# Reshaping a minibinder against YjbR

The surface this binder covers on YjbR, a protein from Micrococcales, is built mostly from strands and their connecting loops, with arginines and lysines alongside aromatic and aliphatic side chains. The 90-residue minibinder meets it with a long loop and several helices. All structures and binding outcomes here are predictions from modeled complexes, not measurements.

Target sequence: MATLDDVLDLGSSLERSYTAVVRGRLKFRVKQIVYVAFSLDETEMGFGFPKEEREAMVGARPSAFHLPRESDLRFHWIESDLAALDPTEARELVVDAWRMVVPQKVWRAYDLTHPDGPGPPPVSAG

Starting binder: MKELIEKYFSPEFIEEQLEAIANGRQIMPISASSFDDNPPVEFSEEEVAKVASLLTGKKPGELTKEEMDFGRSALEFMYDEGVSKEELSQ

Each mutant is made from the running best, initially the starting binder, and its replacements carry forward only if it improves on that design.

1. P29A+F35I is predicted to perform better than the starting binder. Binder Ala29 keeps proline's backbone hydrogen bond to target Val34 and its packing on Phe75 and Trp77. Binder Ile35 covers much of phenylalanine's patch, including target Ala37, Phe38 and Ser39, while binder Asp36 gains a hydrogen bond to the backbone of target Leu40. Smaller side chains may help the loop settle. Both replacements carry forward.

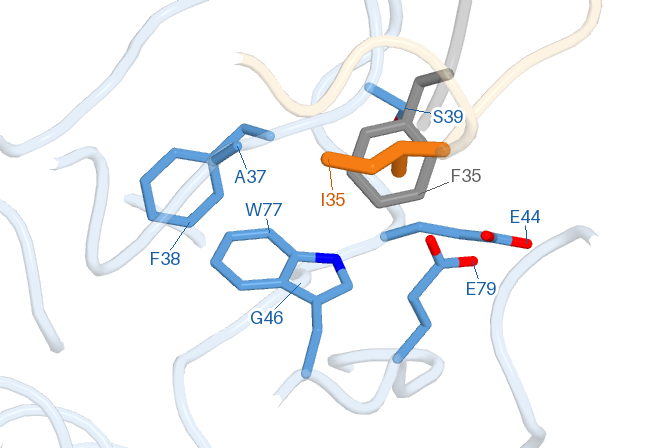
F35I beside target Ala37, Phe38 and Ser39, with the old side chain gray, the new one orange and target residues blue. Each close-up shows one of several predicted models, with close polar atoms joined by dashes; a bond that most other predictions lack is treated as absent in the text.

2. F13Y+I27L has a much lower predicted affinity than the running best. Binder Phe13 rests against target Lys31, Gln32 and Ile33, whereas tyrosine only grazes the last two, perhaps because its hydroxyl fits poorly. A new backbone hydrogen bond from binder Leu27 to target His76 does not compensate.

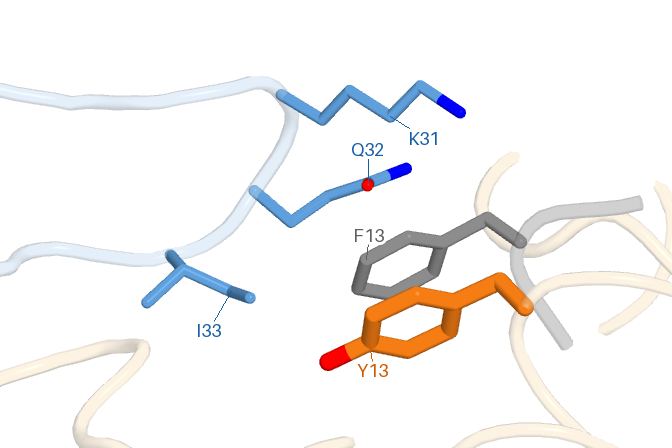
F13Y beside target Lys31, Gln32 and Ile33.

3. Given R72Q+E81V, the binder is expected to bind far worse. Binder position 72 only brushes target Arg74 before and after. The clearer change is at binder Glu81, whose salt bridge to target Arg29 is beyond a short, uncharged valine.

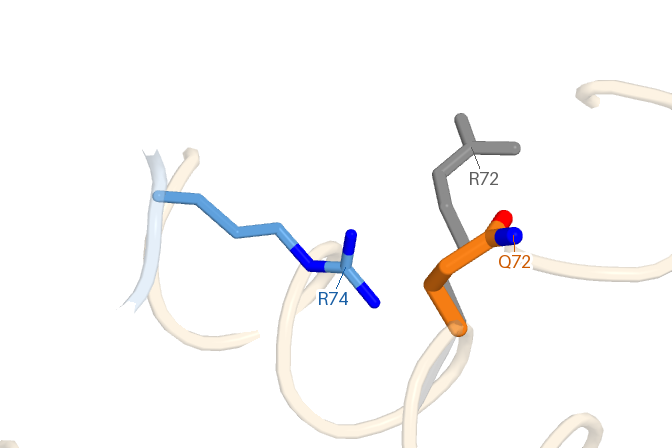
R72Q beside target Arg74.

4. With S34D+F77L, the modeled complex is less stable. At binder position 34, aspartate trades serine's hydrogen bonds to target Asp72 and Glu79 for salt bridges to Arg23 and Arg25, possibly repelled by the two acids. Binder Leu77 keeps phenylalanine's contact with target Gln32 but loses Arg29.

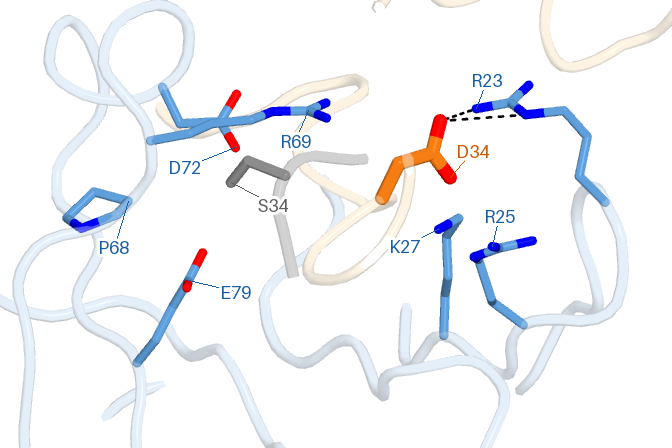
S34D among target Arg23, Arg25, Asp72 and Glu79.

5. I35T+D36W performs worse than the running best in the prediction. Binder Thr35 gives up isoleucine's packing for a backbone hydrogen bond to target Arg69. Binder Trp36 lies against target Glu44 and Glu79, abandoning aspartate's links to Arg25 and Leu40. The loop appears to shift, since binder Ala29 also loses its contacts.

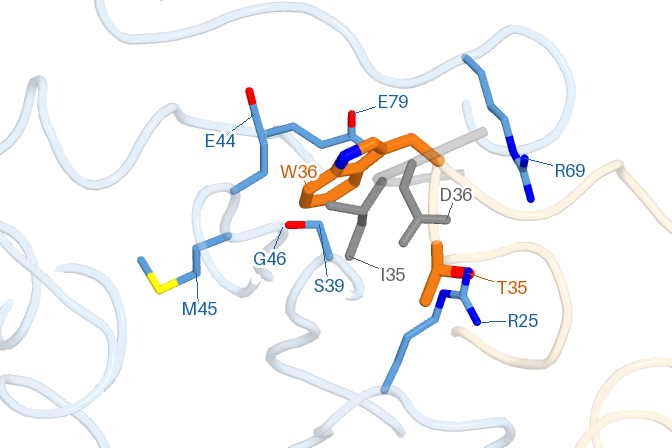
I35T+D36W near target Arg25, Glu44, Arg69 and Glu79.

6. For F9L+I35A, computed affinity is lower. Binder Leu9 still leans on target Gln32, as phenylalanine does. Binder Ala35 makes a backbone hydrogen bond to target Glu79 but loses isoleucine's packing, suggesting that a methyl group is too small for this patch.

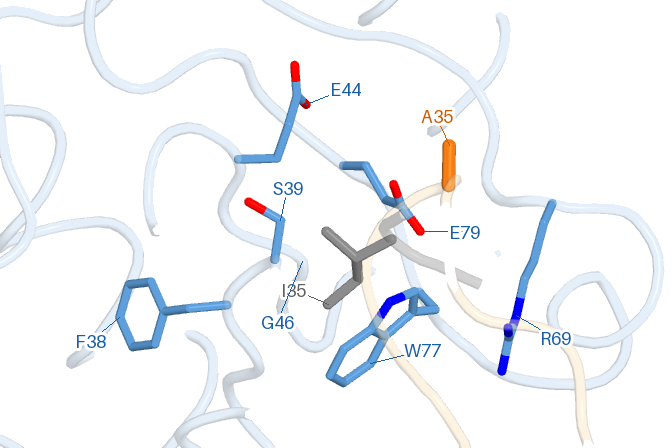
I35A near target Phe38, Ser39, Glu44 and Glu79.

7. A binder carrying A29L+E81D is predicted to bind worse. Binder Asp81 preserves the salt bridge to target Arg29. Binder Leu29, however, loses the backbone bond to target Val34 and the packing on Phe75 and Trp77. Leucine may be too bulky where proline and alanine both fit.

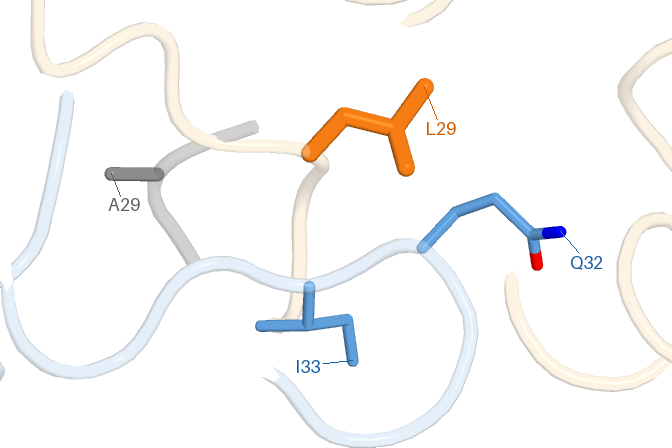
A29L near target Gln32 and Ile33, with the old binder laid onto the new pose.

8. M28N+F77A makes the predicted complex less stable. Binder Met28 sits against target Ile33 and Val101, a greasy contact that the shorter, polar asparagine does not maintain. Binder Ala77 loses the ring's hold on target Arg29 and Gln32. Either loss could be responsible.

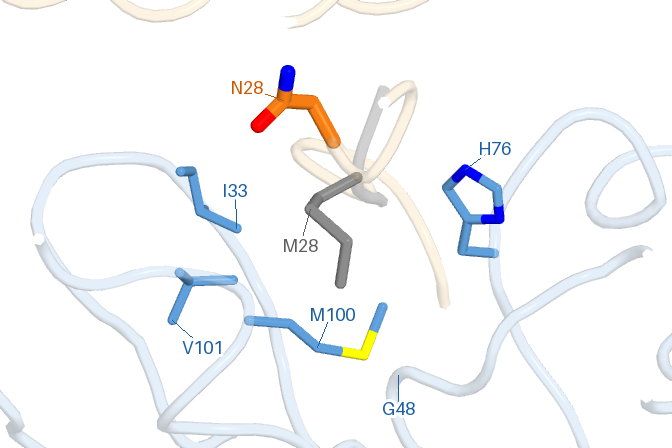
M28N near target Ile33, Met100 and Val101.

9. I27S+N38Y is predicted to outperform the running best. Binder position 27 makes little contact either way. Binder Tyr38 keeps asparagine's packing on target Arg25, drops its backbone bond to Arg69, and adds packing and a hydrogen bond with Arg23. A ring with a polar tip plausibly suits these flat-ended arginines. The loop also rearranges: binder Ala29 leaves target Val34, Phe75 and Trp77 for a backbone bond to Arg74, and binder Ile30 pairs backbones with target His76. Neither replacement can take sole credit, and both carry forward.

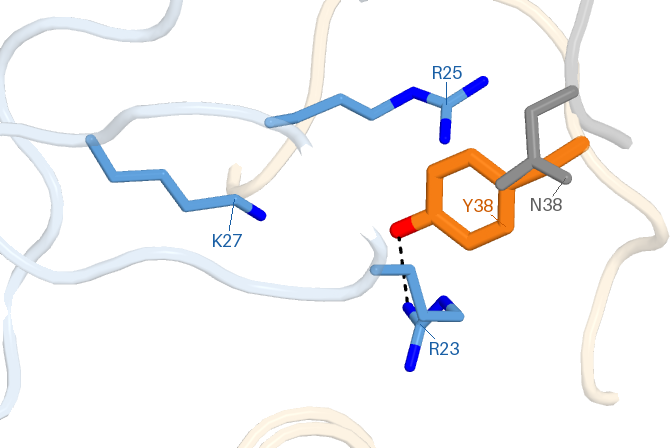
N38Y beside target Arg23, Arg25 and Lys27.

10. The expected affinity of D69S+F77D is far below that of the new running best. Binder Ser69 offers target Arg74 hydrogen bonds in place of a salt bridge. Binder Asp77 gains a salt bridge to target Arg29 and a hydrogen bond to Gln32, but loses the ring's packing. These polar contacts must compete with water and may not repay the losses.

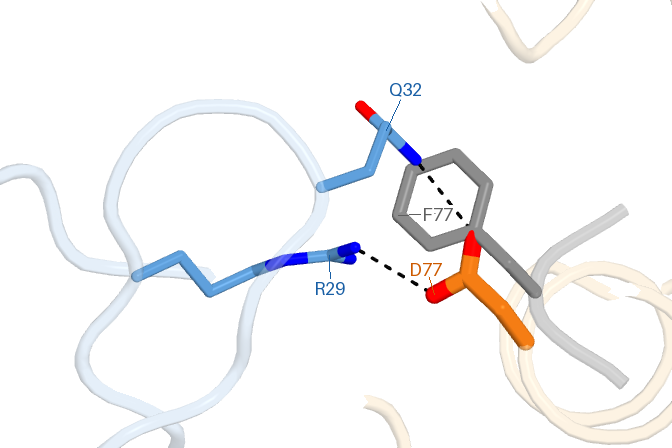
F77D beside target Arg29 and Gln32.

11. Given M28P+F77Y, the binder is predicted to bind much worse. Binder Tyr77 retains the packing on target Arg29 and Gln32, while binder Pro28 loses methionine's contact, now with target Gln32. The loop's backbone bonds to target Arg74 and His76 also disappear, so rigid proline may be distorting it.

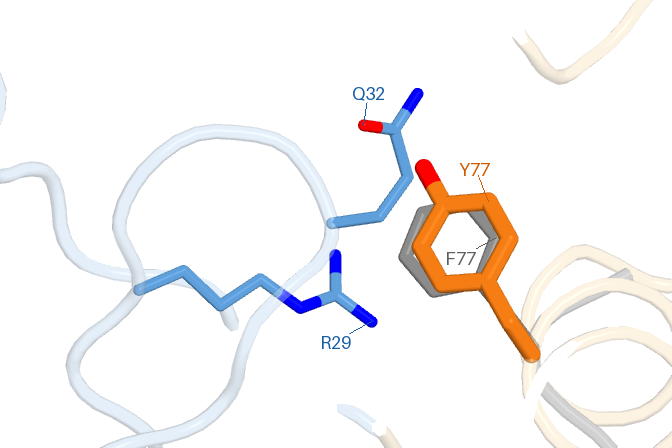
F77Y beside target Arg29 and Gln32.

12. With Q26P+A32V, the computed complex is far less stable. Binder Pro26 gives up glutamine's packing on target His76 and Met100. Binder Val32 keeps alanine's contacts with target Phe75 and Trp77 and adds Asp72. Lost packing at the first site or crowding at the second could explain the drop.

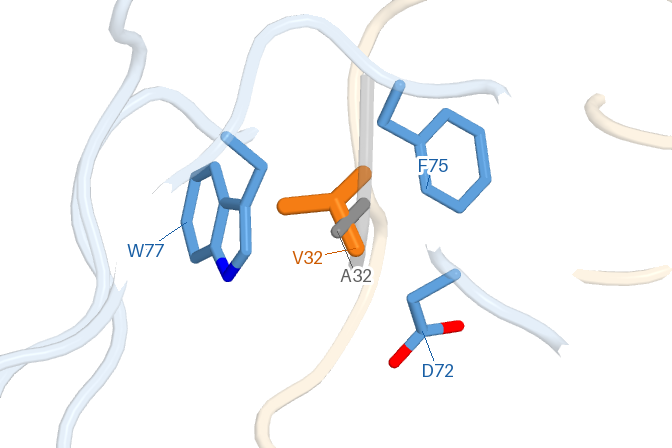
A32V beside target Asp72, Phe75 and Trp77.

13. Q17I+D36W fares far worse than the running best in the prediction. Binder position 17 loses only a glancing contact with target Ile33. Binder Trp36 spreads over target Phe38, Ser39 and Glu44 but again sacrifices aspartate's bonds to Arg25 and Leu40, and the backbone pairing with target His76 breaks. Broad packing seems a poor substitute for these specific links.

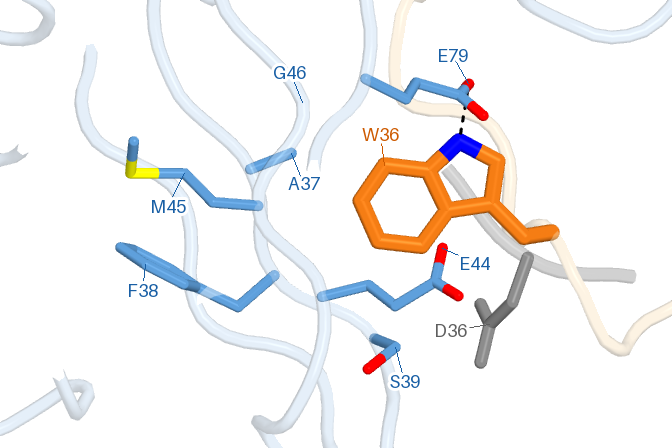
D36W near target Phe38, Ser39, Glu44 and Glu79.

14. S33T+D80Y has much lower modeled affinity. Binder Tyr80 rests on target Arg23 but cannot reproduce aspartate's salt bridges to Arg23 and Lys27. Binder Thr33 also loses serine's backbone bond to that lysine, and the loop lets go of target Arg74 and His76.

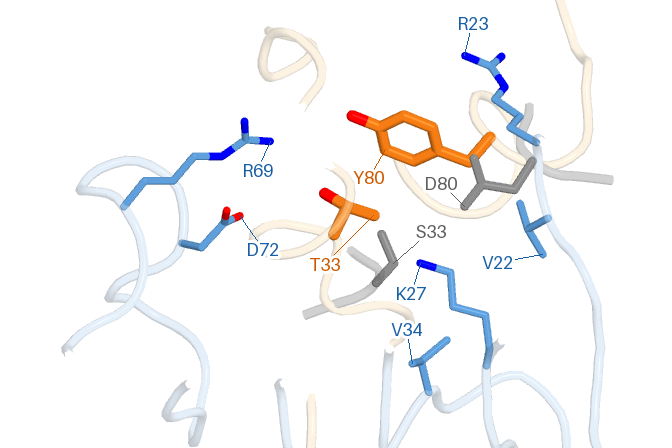
S33T+D80Y near target Arg23, Lys27, Arg69 and Asp72.

15. A binder with R72V+D80Y is expected to bind far worse. Binder Val72 removes a positive charge near target Arg74 and nestles against it, which looks helpful. Yet binder Tyr80 again forfeits the salt bridges, and the loop again loses its bonds to target Arg74 and His76.

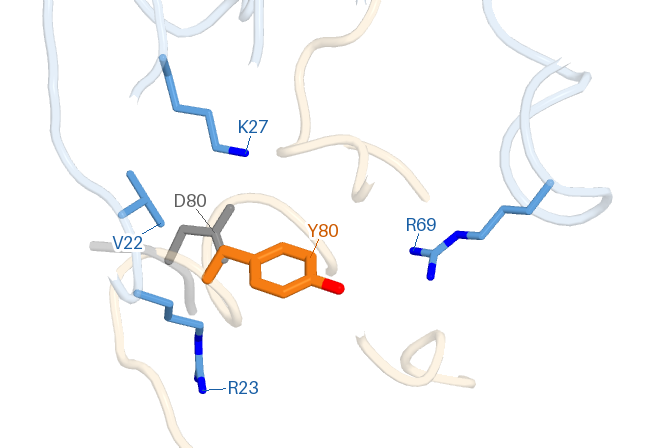
D80Y beside target Val22, Arg23 and Lys27.

16. E76T+D80Y leaves the predicted complex much less stable. Binder position 76 loses only a faint contact with target Arg74, while binder Tyr80 merely skims target Val22, Arg23 and Lys27. The lost salt bridges are common to all three D80Y mutants, making them the likeliest cause.

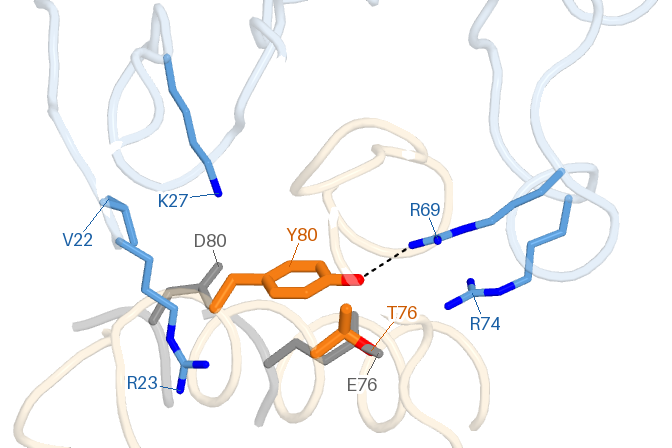
E76T+D80Y near target Arg23, Lys27 and Arg74.

17. Y38D+F77Q is predicted to perform far worse than the running best. Binder Asp38 forms a salt bridge to target Arg23 but lacks tyrosine's packing there. Binder Gln77 touches and hydrogen-bonds to target Gln32 but loses Arg29. Both replacements take a ring away from an arginine, which may outweigh the new polar bonds.

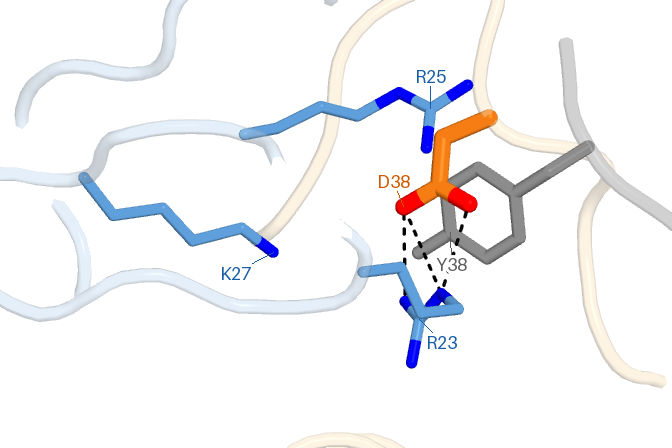
Y38D beside target Arg23, Arg25 and Lys27.

The best design overall is mutant 9, which carries I27S+P29A+F35I+N38Y. It is predicted to bind far better than the starting binder, and its interface is modeled with confidence.

Final binder: MKELIEKYFSPEFIEEQLEAIANGRQSMAISASSIDDYPPVEFSEEEVAKVASLLTGKKPGELTKEEMDFGRSALEFMYDEGVSKEELSQ

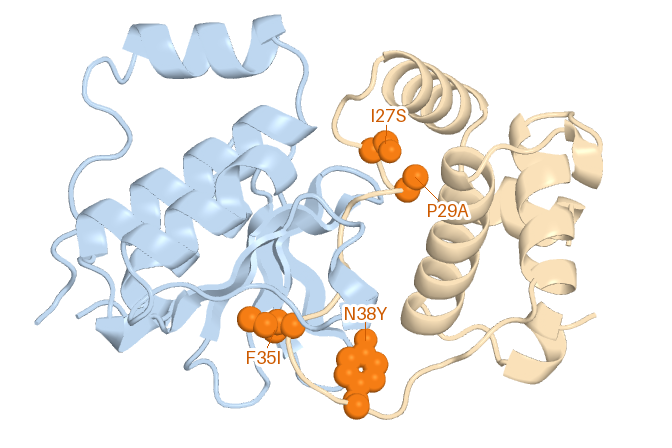
The whole final complex, with the target pale blue, the binder pale orange and side chains that differ from the start as orange spheres.

What does this target want? Because the replacements come in pairs, lessons about single positions are inferences. In the binder's loop, the predictions favor a hydrophobic Ile35 on the patch around target Phe38, an acidic Asp36 beside target Arg25, and an aromatic Tyr38 against target Arg23 and Arg25. They also favor small residues at binder positions 29 and 32 to 34, and a backbone able to bond with target Arg74 and His76.

On the binder's helices, the predictions favor Phe13 and Phe77 around target Gln32, with acids facing the target's positive charges: binder Asp69 for target Arg74, Asp80 for target Arg23 and Lys27, and Glu81 for target Arg29. They argue against neutralizing those acids, trading aromatic packing for polar bonds, shrinking binder Ile35, or giving the binder tryptophan at position 36 or proline at 26 or 28.